Swapping side chains on a nanobody against a DUF1488 protein

A tryptophan sits on a strand of our target, a DUF1488 domain-containing protein from Burkholderiales, and offers its broad ring to the nanobody we are about to modify. Every structure and binding effect here is inferred by computation, not observed in an experiment.

Here is the target: MKPAAFYDLSSGTIRFWVLVDEQFVGASVRRESLHYRYSPHNTNDDPLQTFQAHTEELEGIVRRRIASGSREPVMLRDHDLMAG

And here is the starting nanobody: DVQLVESGGGLVQPGGSLRLSCAASGRTFSNDIVGWFRQAPGKEREFVVAIFSKGVTVDAVSLEGRFTISRDNAKNTVYLQINSLRPEDTAVYYCASTEESADHWGLNPGEFDYWGQGTLVTVSS

Numbering runs sequentially along each chain, with no antibody scheme. Our tryptophan is target Trp17, and the binder meets it with Phe52 from the CDR2 loop and with Trp105 and Leu107 from CDR3. The target's N-terminal stretch lies along CDR2 and the framework, and binder Glu100 forms a salt bridge with target Arg15. Each step changes the best design so far, which we call the parent, and is judged against it.

We begin with Phe52Glu/Ala102Arg. Binder Phe52 rests against target Phe6 and Trp17, while Ala102 in CDR3 only grazes target Pro73 and Met75. Predicted binding is greatly reduced. The variant cannot be placed reliably on the target. A carboxylate is probably a poor partner for those aromatic rings, although the bulky arginine may share the blame.

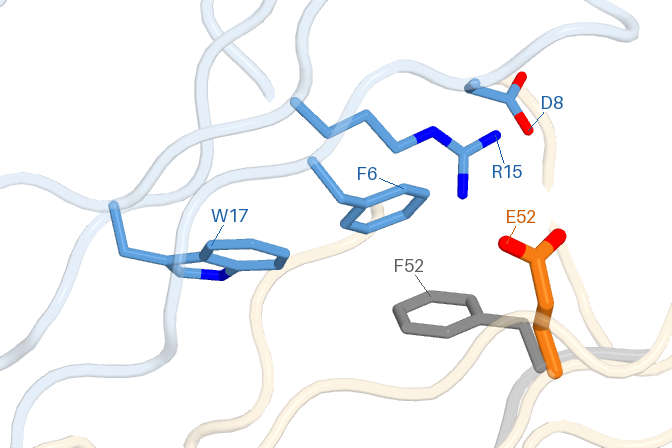
Phe52Glu overlaid on the parent's pose, with the old side chain gray, the new one orange, and target Phe6, Asp8, Arg15 and Trp17 blue. Each close-up shows one of several predicted models, with close polar atoms joined by dashes; a bond that most other predictions lack is treated as absent in the text.

Next comes Asp103Glu/Glu111Asp, both in CDR3. Asp103 brushes target Pro73 and Met75, and Glu111 lies near another acid, target Glu72. Predicted binding is improved, and this variant becomes the parent. Both new residues keep the same neighbours, so the contacts do not explain the gain. A shorter side chain at 111 might ease the repulsion, but we cannot credit either swap alone.

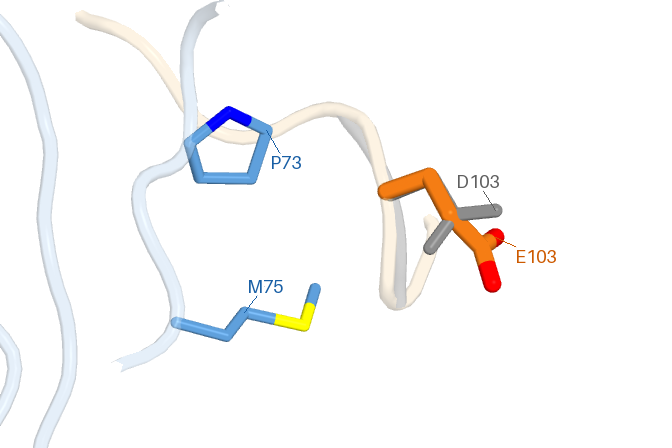
Asp103Glu beside target Pro73 and Met75.

Now take Trp105Ile/Asn108Met, again in CDR3. Trp105 spreads across target Arg15, Trp17, Gly26, Ala27, Ser28 and Pro73. Asn108 leans on target Gln23 and hydrogen-bonds to the backbone of Phe24. The pair is predicted to be severely damaging, and no convincing complex emerges. Isoleucine covers less surface than tryptophan, and methionine lacks asparagine's amide, so either loss could be responsible.

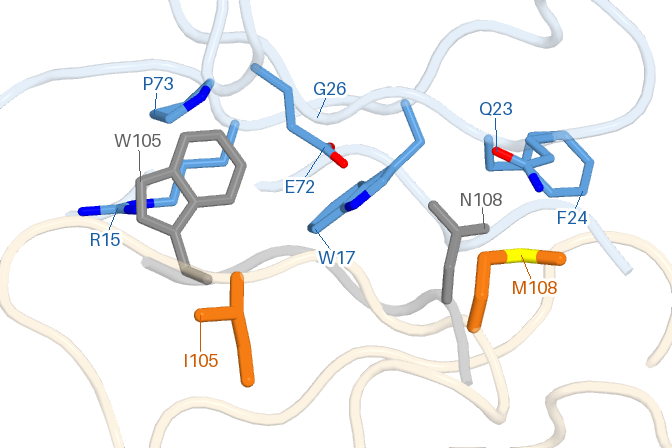
Trp105Ile/Asn108Met among target Arg15, Trp17, Gln23, Phe24, Gly26, Glu72 and Pro73.

Ala102Ser/Asp111Ser changes the alanine that skims target Pro73 and Met75, along with the aspartate near target Glu72. The predicted effect is negative. Ser102 keeps only a faint touch on Met75, and Ser111 has no consistent partner. You might expect that removing a like charge would help, and the contacts offer no clear reason why this pair falls behind.

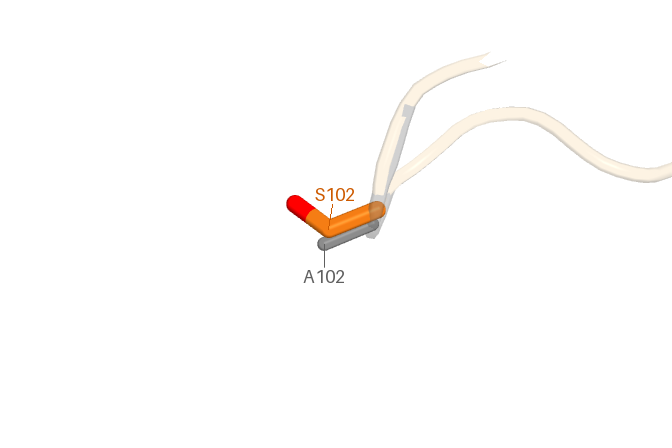
Ala102Ser, with no target residue near enough to draw.

With Glu100Tyr/Trp105Tyr, we replace both the CDR3 acid paired with target Arg15 and the ring lying over target Trp17 and its neighbours. Predicted binding is sharply reduced. The nanobody is modelled in a different place, with Tyr100 against target Gln49 and Gln52 and Tyr105 against target Thr55 and Glu59. They hydrogen-bond to Gln52 and Glu59 respectively. These new contacts probably signal that the hold on the original site is gone.

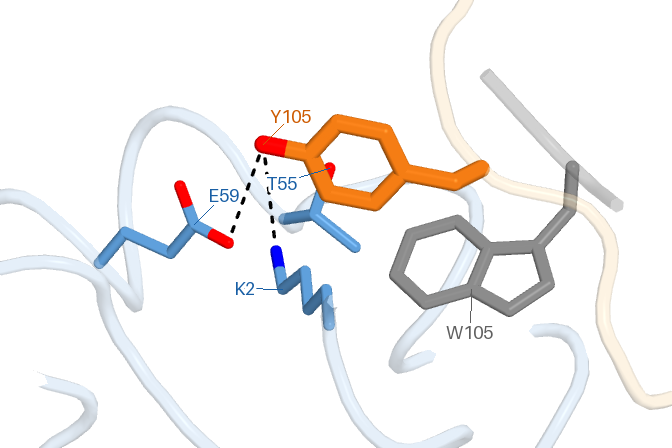
Trp105Tyr near target Lys2, Thr55 and Glu59, with the parent overlaid on the variant's pose.

The next step is Phe29Ile/Asn108Ser. Phe29, in CDR1, has no lasting contact with the target, whereas Asn108 meets target Gln23 and the Phe24 backbone. Here the predicted effect is strongly negative. Yet Ser108 keeps the hydrogen bond, binder Val58 gains contact with target Trp17, and binder Trp105 reaches target Met75. Apart from the missing contact with Gln23, little accounts for so large a drop.

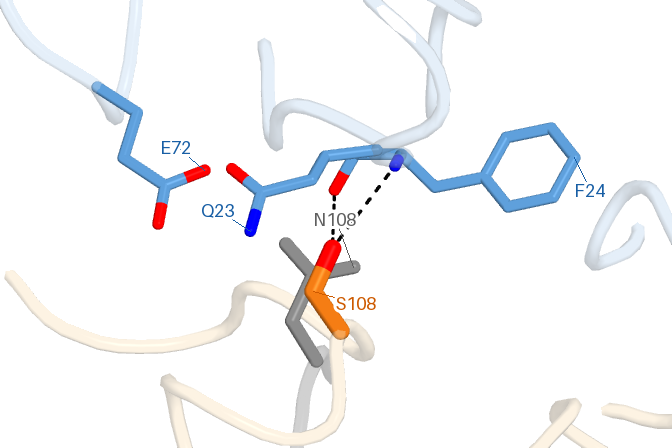
Asn108Ser with target Gln23, Phe24 and Glu72.

Phe29Ile/Ala102Glu combines the same CDR1 swap with a change to the alanine at the edge of target Pro73 and Met75. Predicted binding is essentially unchanged, and we keep the parent. Ile29 still has no stable partner, and Glu102 grazes the same residues as alanine does. Since Phe29Ile appears tolerated here, Asn108Ser is the likelier cause of the previous loss.

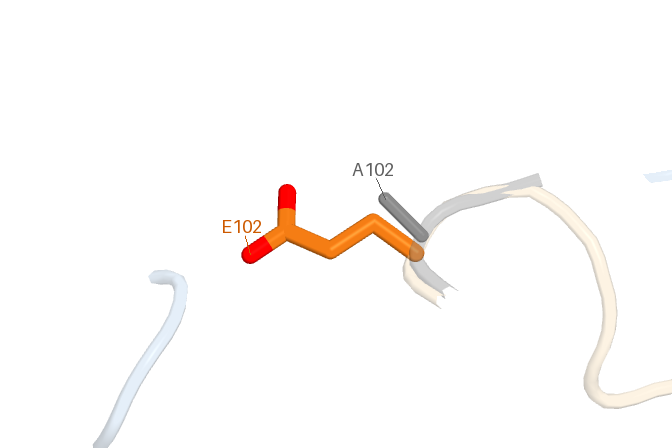
Ala102Glu, with no target residue within drawing distance.

Consider Asn108Asp/Asp111Glu. The asparagine touches target Gln23 and bonds to the Phe24 backbone, and the aspartate neighbours target Glu72. This step is predicted to be highly damaging, leaving no dependable binding arrangement. Aspartate cannot donate a hydrogen bond as asparagine can, and it adds negative charge near Glu72. Either could matter, as could the return of glutamate at 111.

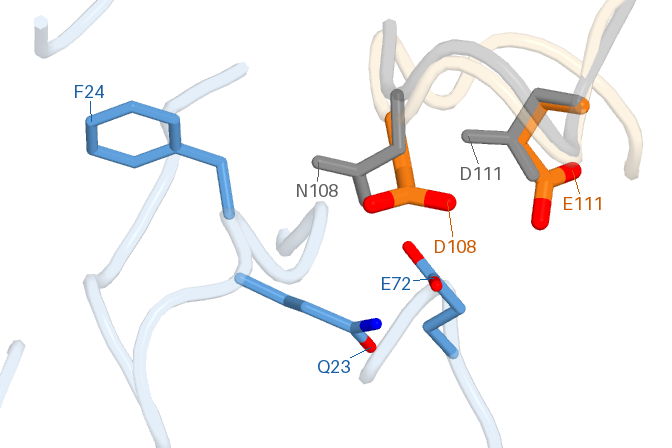
Asn108Asp/Asp111Glu with target Gln23, Phe24 and Glu72.

Val58Phe/Asn108Val involves two loops. In CDR2, Val58 nestles against target Pro3, Ala4 and Phe6, while Asn108 has its contacts with target Gln23 and Phe24. Predicted binding is much reduced, and the nanobody's position becomes uncertain. Phenylalanine may crowd the target's N-terminal stretch, and valine's side chain cannot hydrogen-bond, but this step does not separate the two effects.

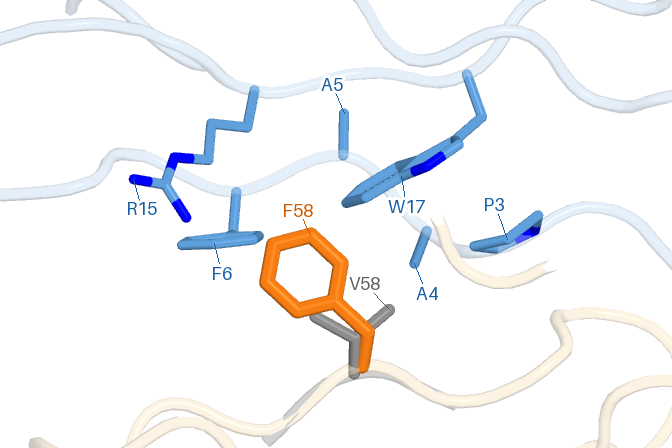
Val58Phe overlaid on the parent's pose, with target Pro3, Ala4, Ala5, Phe6, Arg15 and Trp17.

We turn to Val56Asn, where the CDR2 valine lies against target Phe6. The swap is predicted to be advantageous, so it joins Glu103 and Asp111 in the parent. Asn56 stays on Phe6 and adds a hydrogen bond to target Asp8, and binder Val58 now reaches target Trp17. The likely lesson is that a small polar side chain can preserve a contact while also engaging a nearby acid.

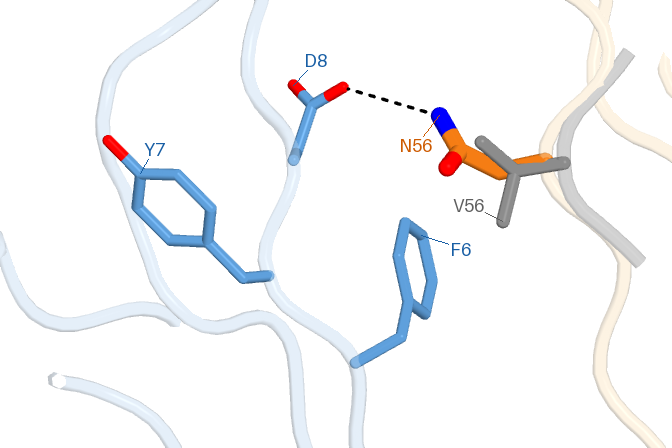
Val56Asn beside target Phe6, Tyr7 and Asp8.

What about Leu107Arg? This CDR3 leucine touches target Pro3 and Trp17. The predicted effect is heavily negative, with no trustworthy placement of the binder. Those target rings form a largely nonpolar surface, which presumably cannot repay the cost of taking water away from a charged group.

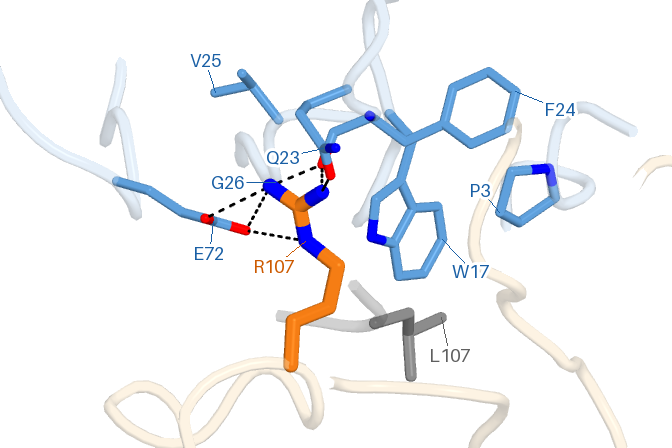
Leu107Arg among target Pro3, Trp17, Gln23, Phe24, Val25, Gly26 and Glu72.

Leu107Gln puts a neutral amide in place of that same leucine, against target Pro3 and Trp17. Predicted binding is greatly reduced, and again no reliable complex forms. Glutamine is uncharged and closer to leucine in size, so the two swaps together suggest that this position needs a hydrophobic side chain.

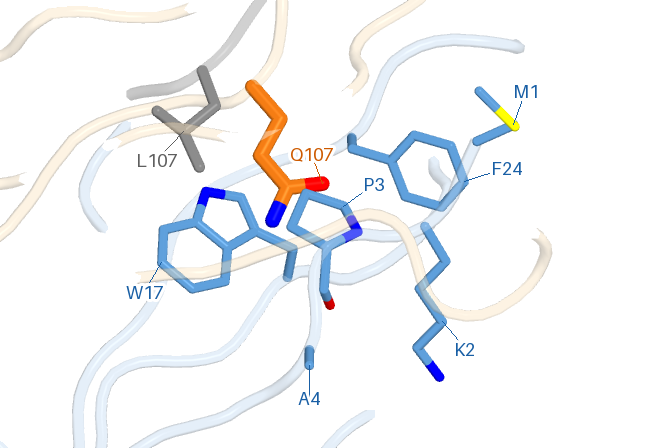
Leu107Gln overlaid on the parent's pose, with target Met1, Lys2, Pro3, Ala4, Trp17 and Phe24.

Now we see Trp105Tyr by itself, exchanging the ring that spans target Arg15, Trp17, Gly26 to Ser28, and Pro73. It is predicted to be severely damaging. The variant finds no well-defined seat on the target. An aromatic ring is apparently not enough, and the patch seems to need the breadth and shape of tryptophan's indole.

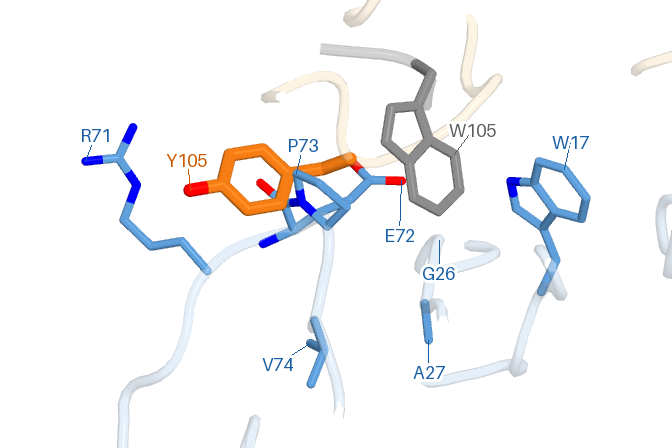
Trp105Tyr overlaid on the parent's pose, with target Trp17, Gly26, Ala27 and Arg71 to Val74.

In Val58Tyr/Asp111Tyr, the outgoing valine contacts target Pro3, Ala4, Phe6 and Trp17, and the aspartate sits by target Glu72. We get a large negative predicted effect and no credible bound structure. As with phenylalanine, a ring at 58 may be too big, although both ring swaps arrive alongside another change.

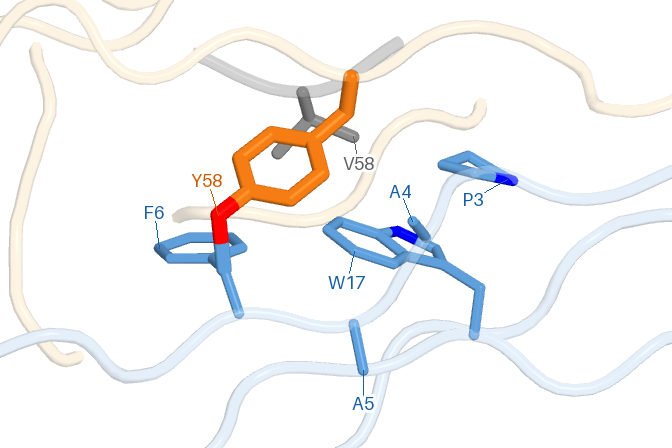
Val58Tyr with target Pro3, Ala4, Ala5, Phe6 and Trp17.

Then comes Glu103Gly/Asn108Ser. In this parent, Glu103 just reaches target Pro73, and Asn108 bonds to the backbone of target Phe24. Predicted binding is strongly reduced. Ser108 retains that bond and contacts target Gln23, while Gly103 skims target Glu72 and Pro73. Elsewhere, binder Asn56 loses its bond to Asp8, Glu100 loses its salt bridge, and Trp105 no longer rests on Trp17. New backbone hydrogen bonds link binder Trp105 to target Trp17 and binder Gly106 to target Glu72. Flexible glycine may let the loop shift, but serine at 108 has now accompanied a large loss twice, which suggests that the Phe24 bond alone is insufficient.

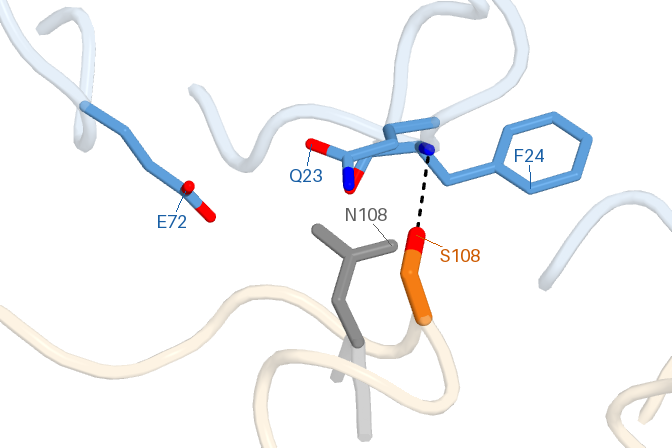
Asn108Ser beside target Gln23, Phe24 and Glu72.

Trp105Val puts a branched hydrophobic residue where the indole covers target Arg15, Trp17, Gly26 to Ser28, and Pro73. The swap is predicted to be very damaging, and the binding geometry is left unresolved. Valine is probably far too small to cover this surface, in line with what we infer for tyrosine and isoleucine.

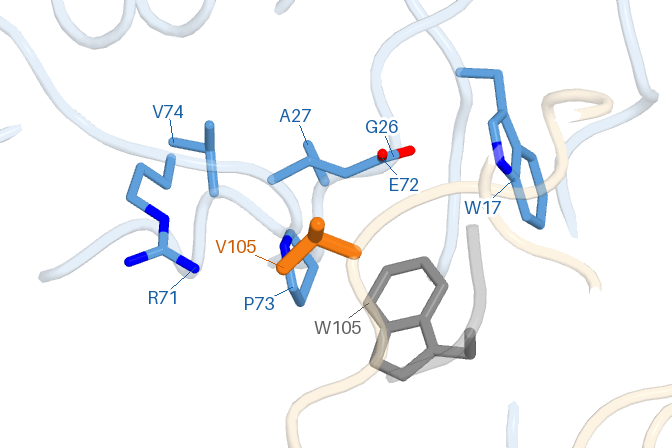
Trp105Val overlaid on the parent's pose, with target Trp17, Gly26, Ala27 and Arg71 to Val74.

Trp105Tyr/Asn108Glu changes the ring on that same patch and the amide bonded to target Phe24. Predicted binding is steeply reduced, with no persuasive fit between the proteins. The tyrosine causes a large predicted loss on its own, so we learn little about glutamate at 108 except that it brings no rescue.

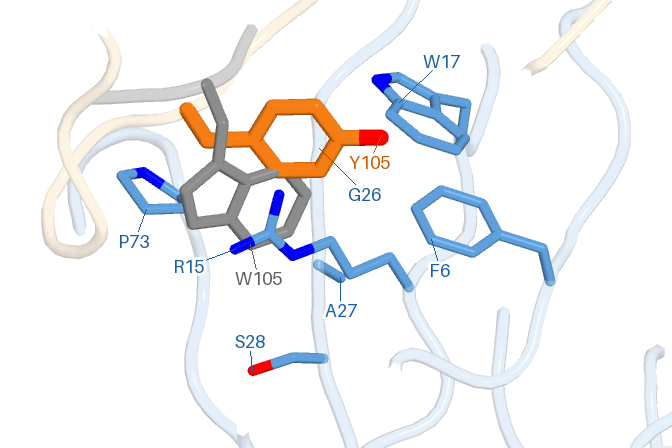
Trp105Tyr overlaid on the parent's pose, with target Phe6, Arg15, Trp17, Gly26 to Ser28, and Pro73.

With Trp105Glu/Leu107Glu, we swap CDR3 residues that share target Trp17, the tryptophan extending to target Pro73 and the leucine to target Pro3. The predicted effect is strongly negative. The binder cannot be positioned with any certainty, most likely because water-loving acids replace its hydrophobic cover for Trp17.

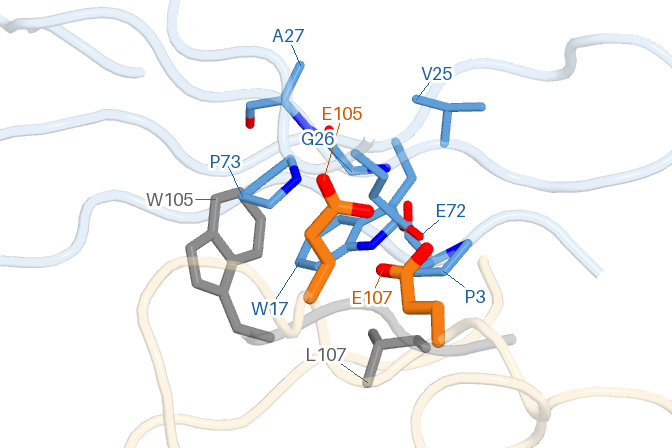
Trp105Glu/Leu107Glu overlaid on the parent's pose, with target Pro3, Trp17, Val25 to Ala27, Glu72 and Pro73.

The best design overall therefore carries Val56Asn/Asp103Glu/Glu111Asp. Its predicted binding is greatly improved over the start, and its interface is modelled with confidence.

Here is its sequence: DVQLVESGGGLVQPGGSLRLSCAASGRTFSNDIVGWFRQAPGKEREFVVAIFSKGNTVDAVSLEGRFTISRDNAKNTVYLQINSLRPEDTAVYYCASTEESAEHWGLNPGDFDYWGQGTLVTVSS

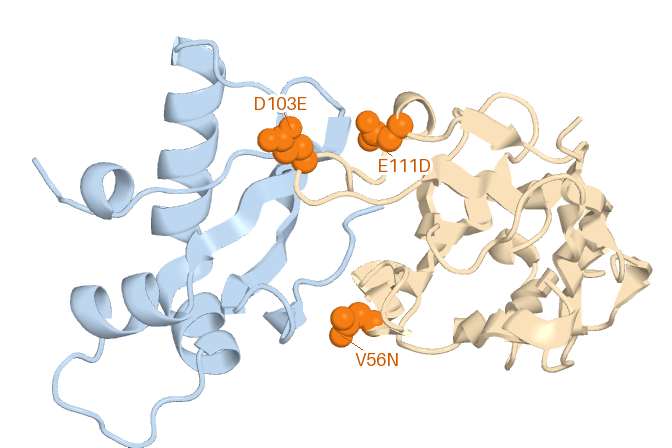
The whole final complex, with the target pale blue, the binder pale orange, and the side chains changed by Val56Asn/Asp103Glu/Glu111Asp as orange spheres.

So what does this target want from a binder? Above all, the predictions favor hydrophobic cover for target Trp17 and its surroundings. Single swaps make the clearest case for tryptophan at binder position 105 and leucine at 107. Paired swaps point, less directly, to phenylalanine at 52 and a compact valine at 58, both against target Phe6 and Trp17.

Around that core, they favor asparagine at 56, bonded to target Asp8, and asparagine at 108, bonded to the backbone of target Phe24. Binder Glu103 and Asp111 are favored as a pair, even though the like charge near target Glu72 remains. The best design also keeps the salt bridge from Glu100 to target Arg15, the backbone bonds from Asp59 and Val61 to target Ala4 and Lys2, and framework contacts with target Met1 and Pro3, though no step tests these in isolation.

The predictions argue against a smaller residue at 105, a polar or charged one at 107, and probably a bulky ring at 58 or the loss of asparagine at 108. What they reward here is modest polar change at the rim, with the hydrophobic centre left intact.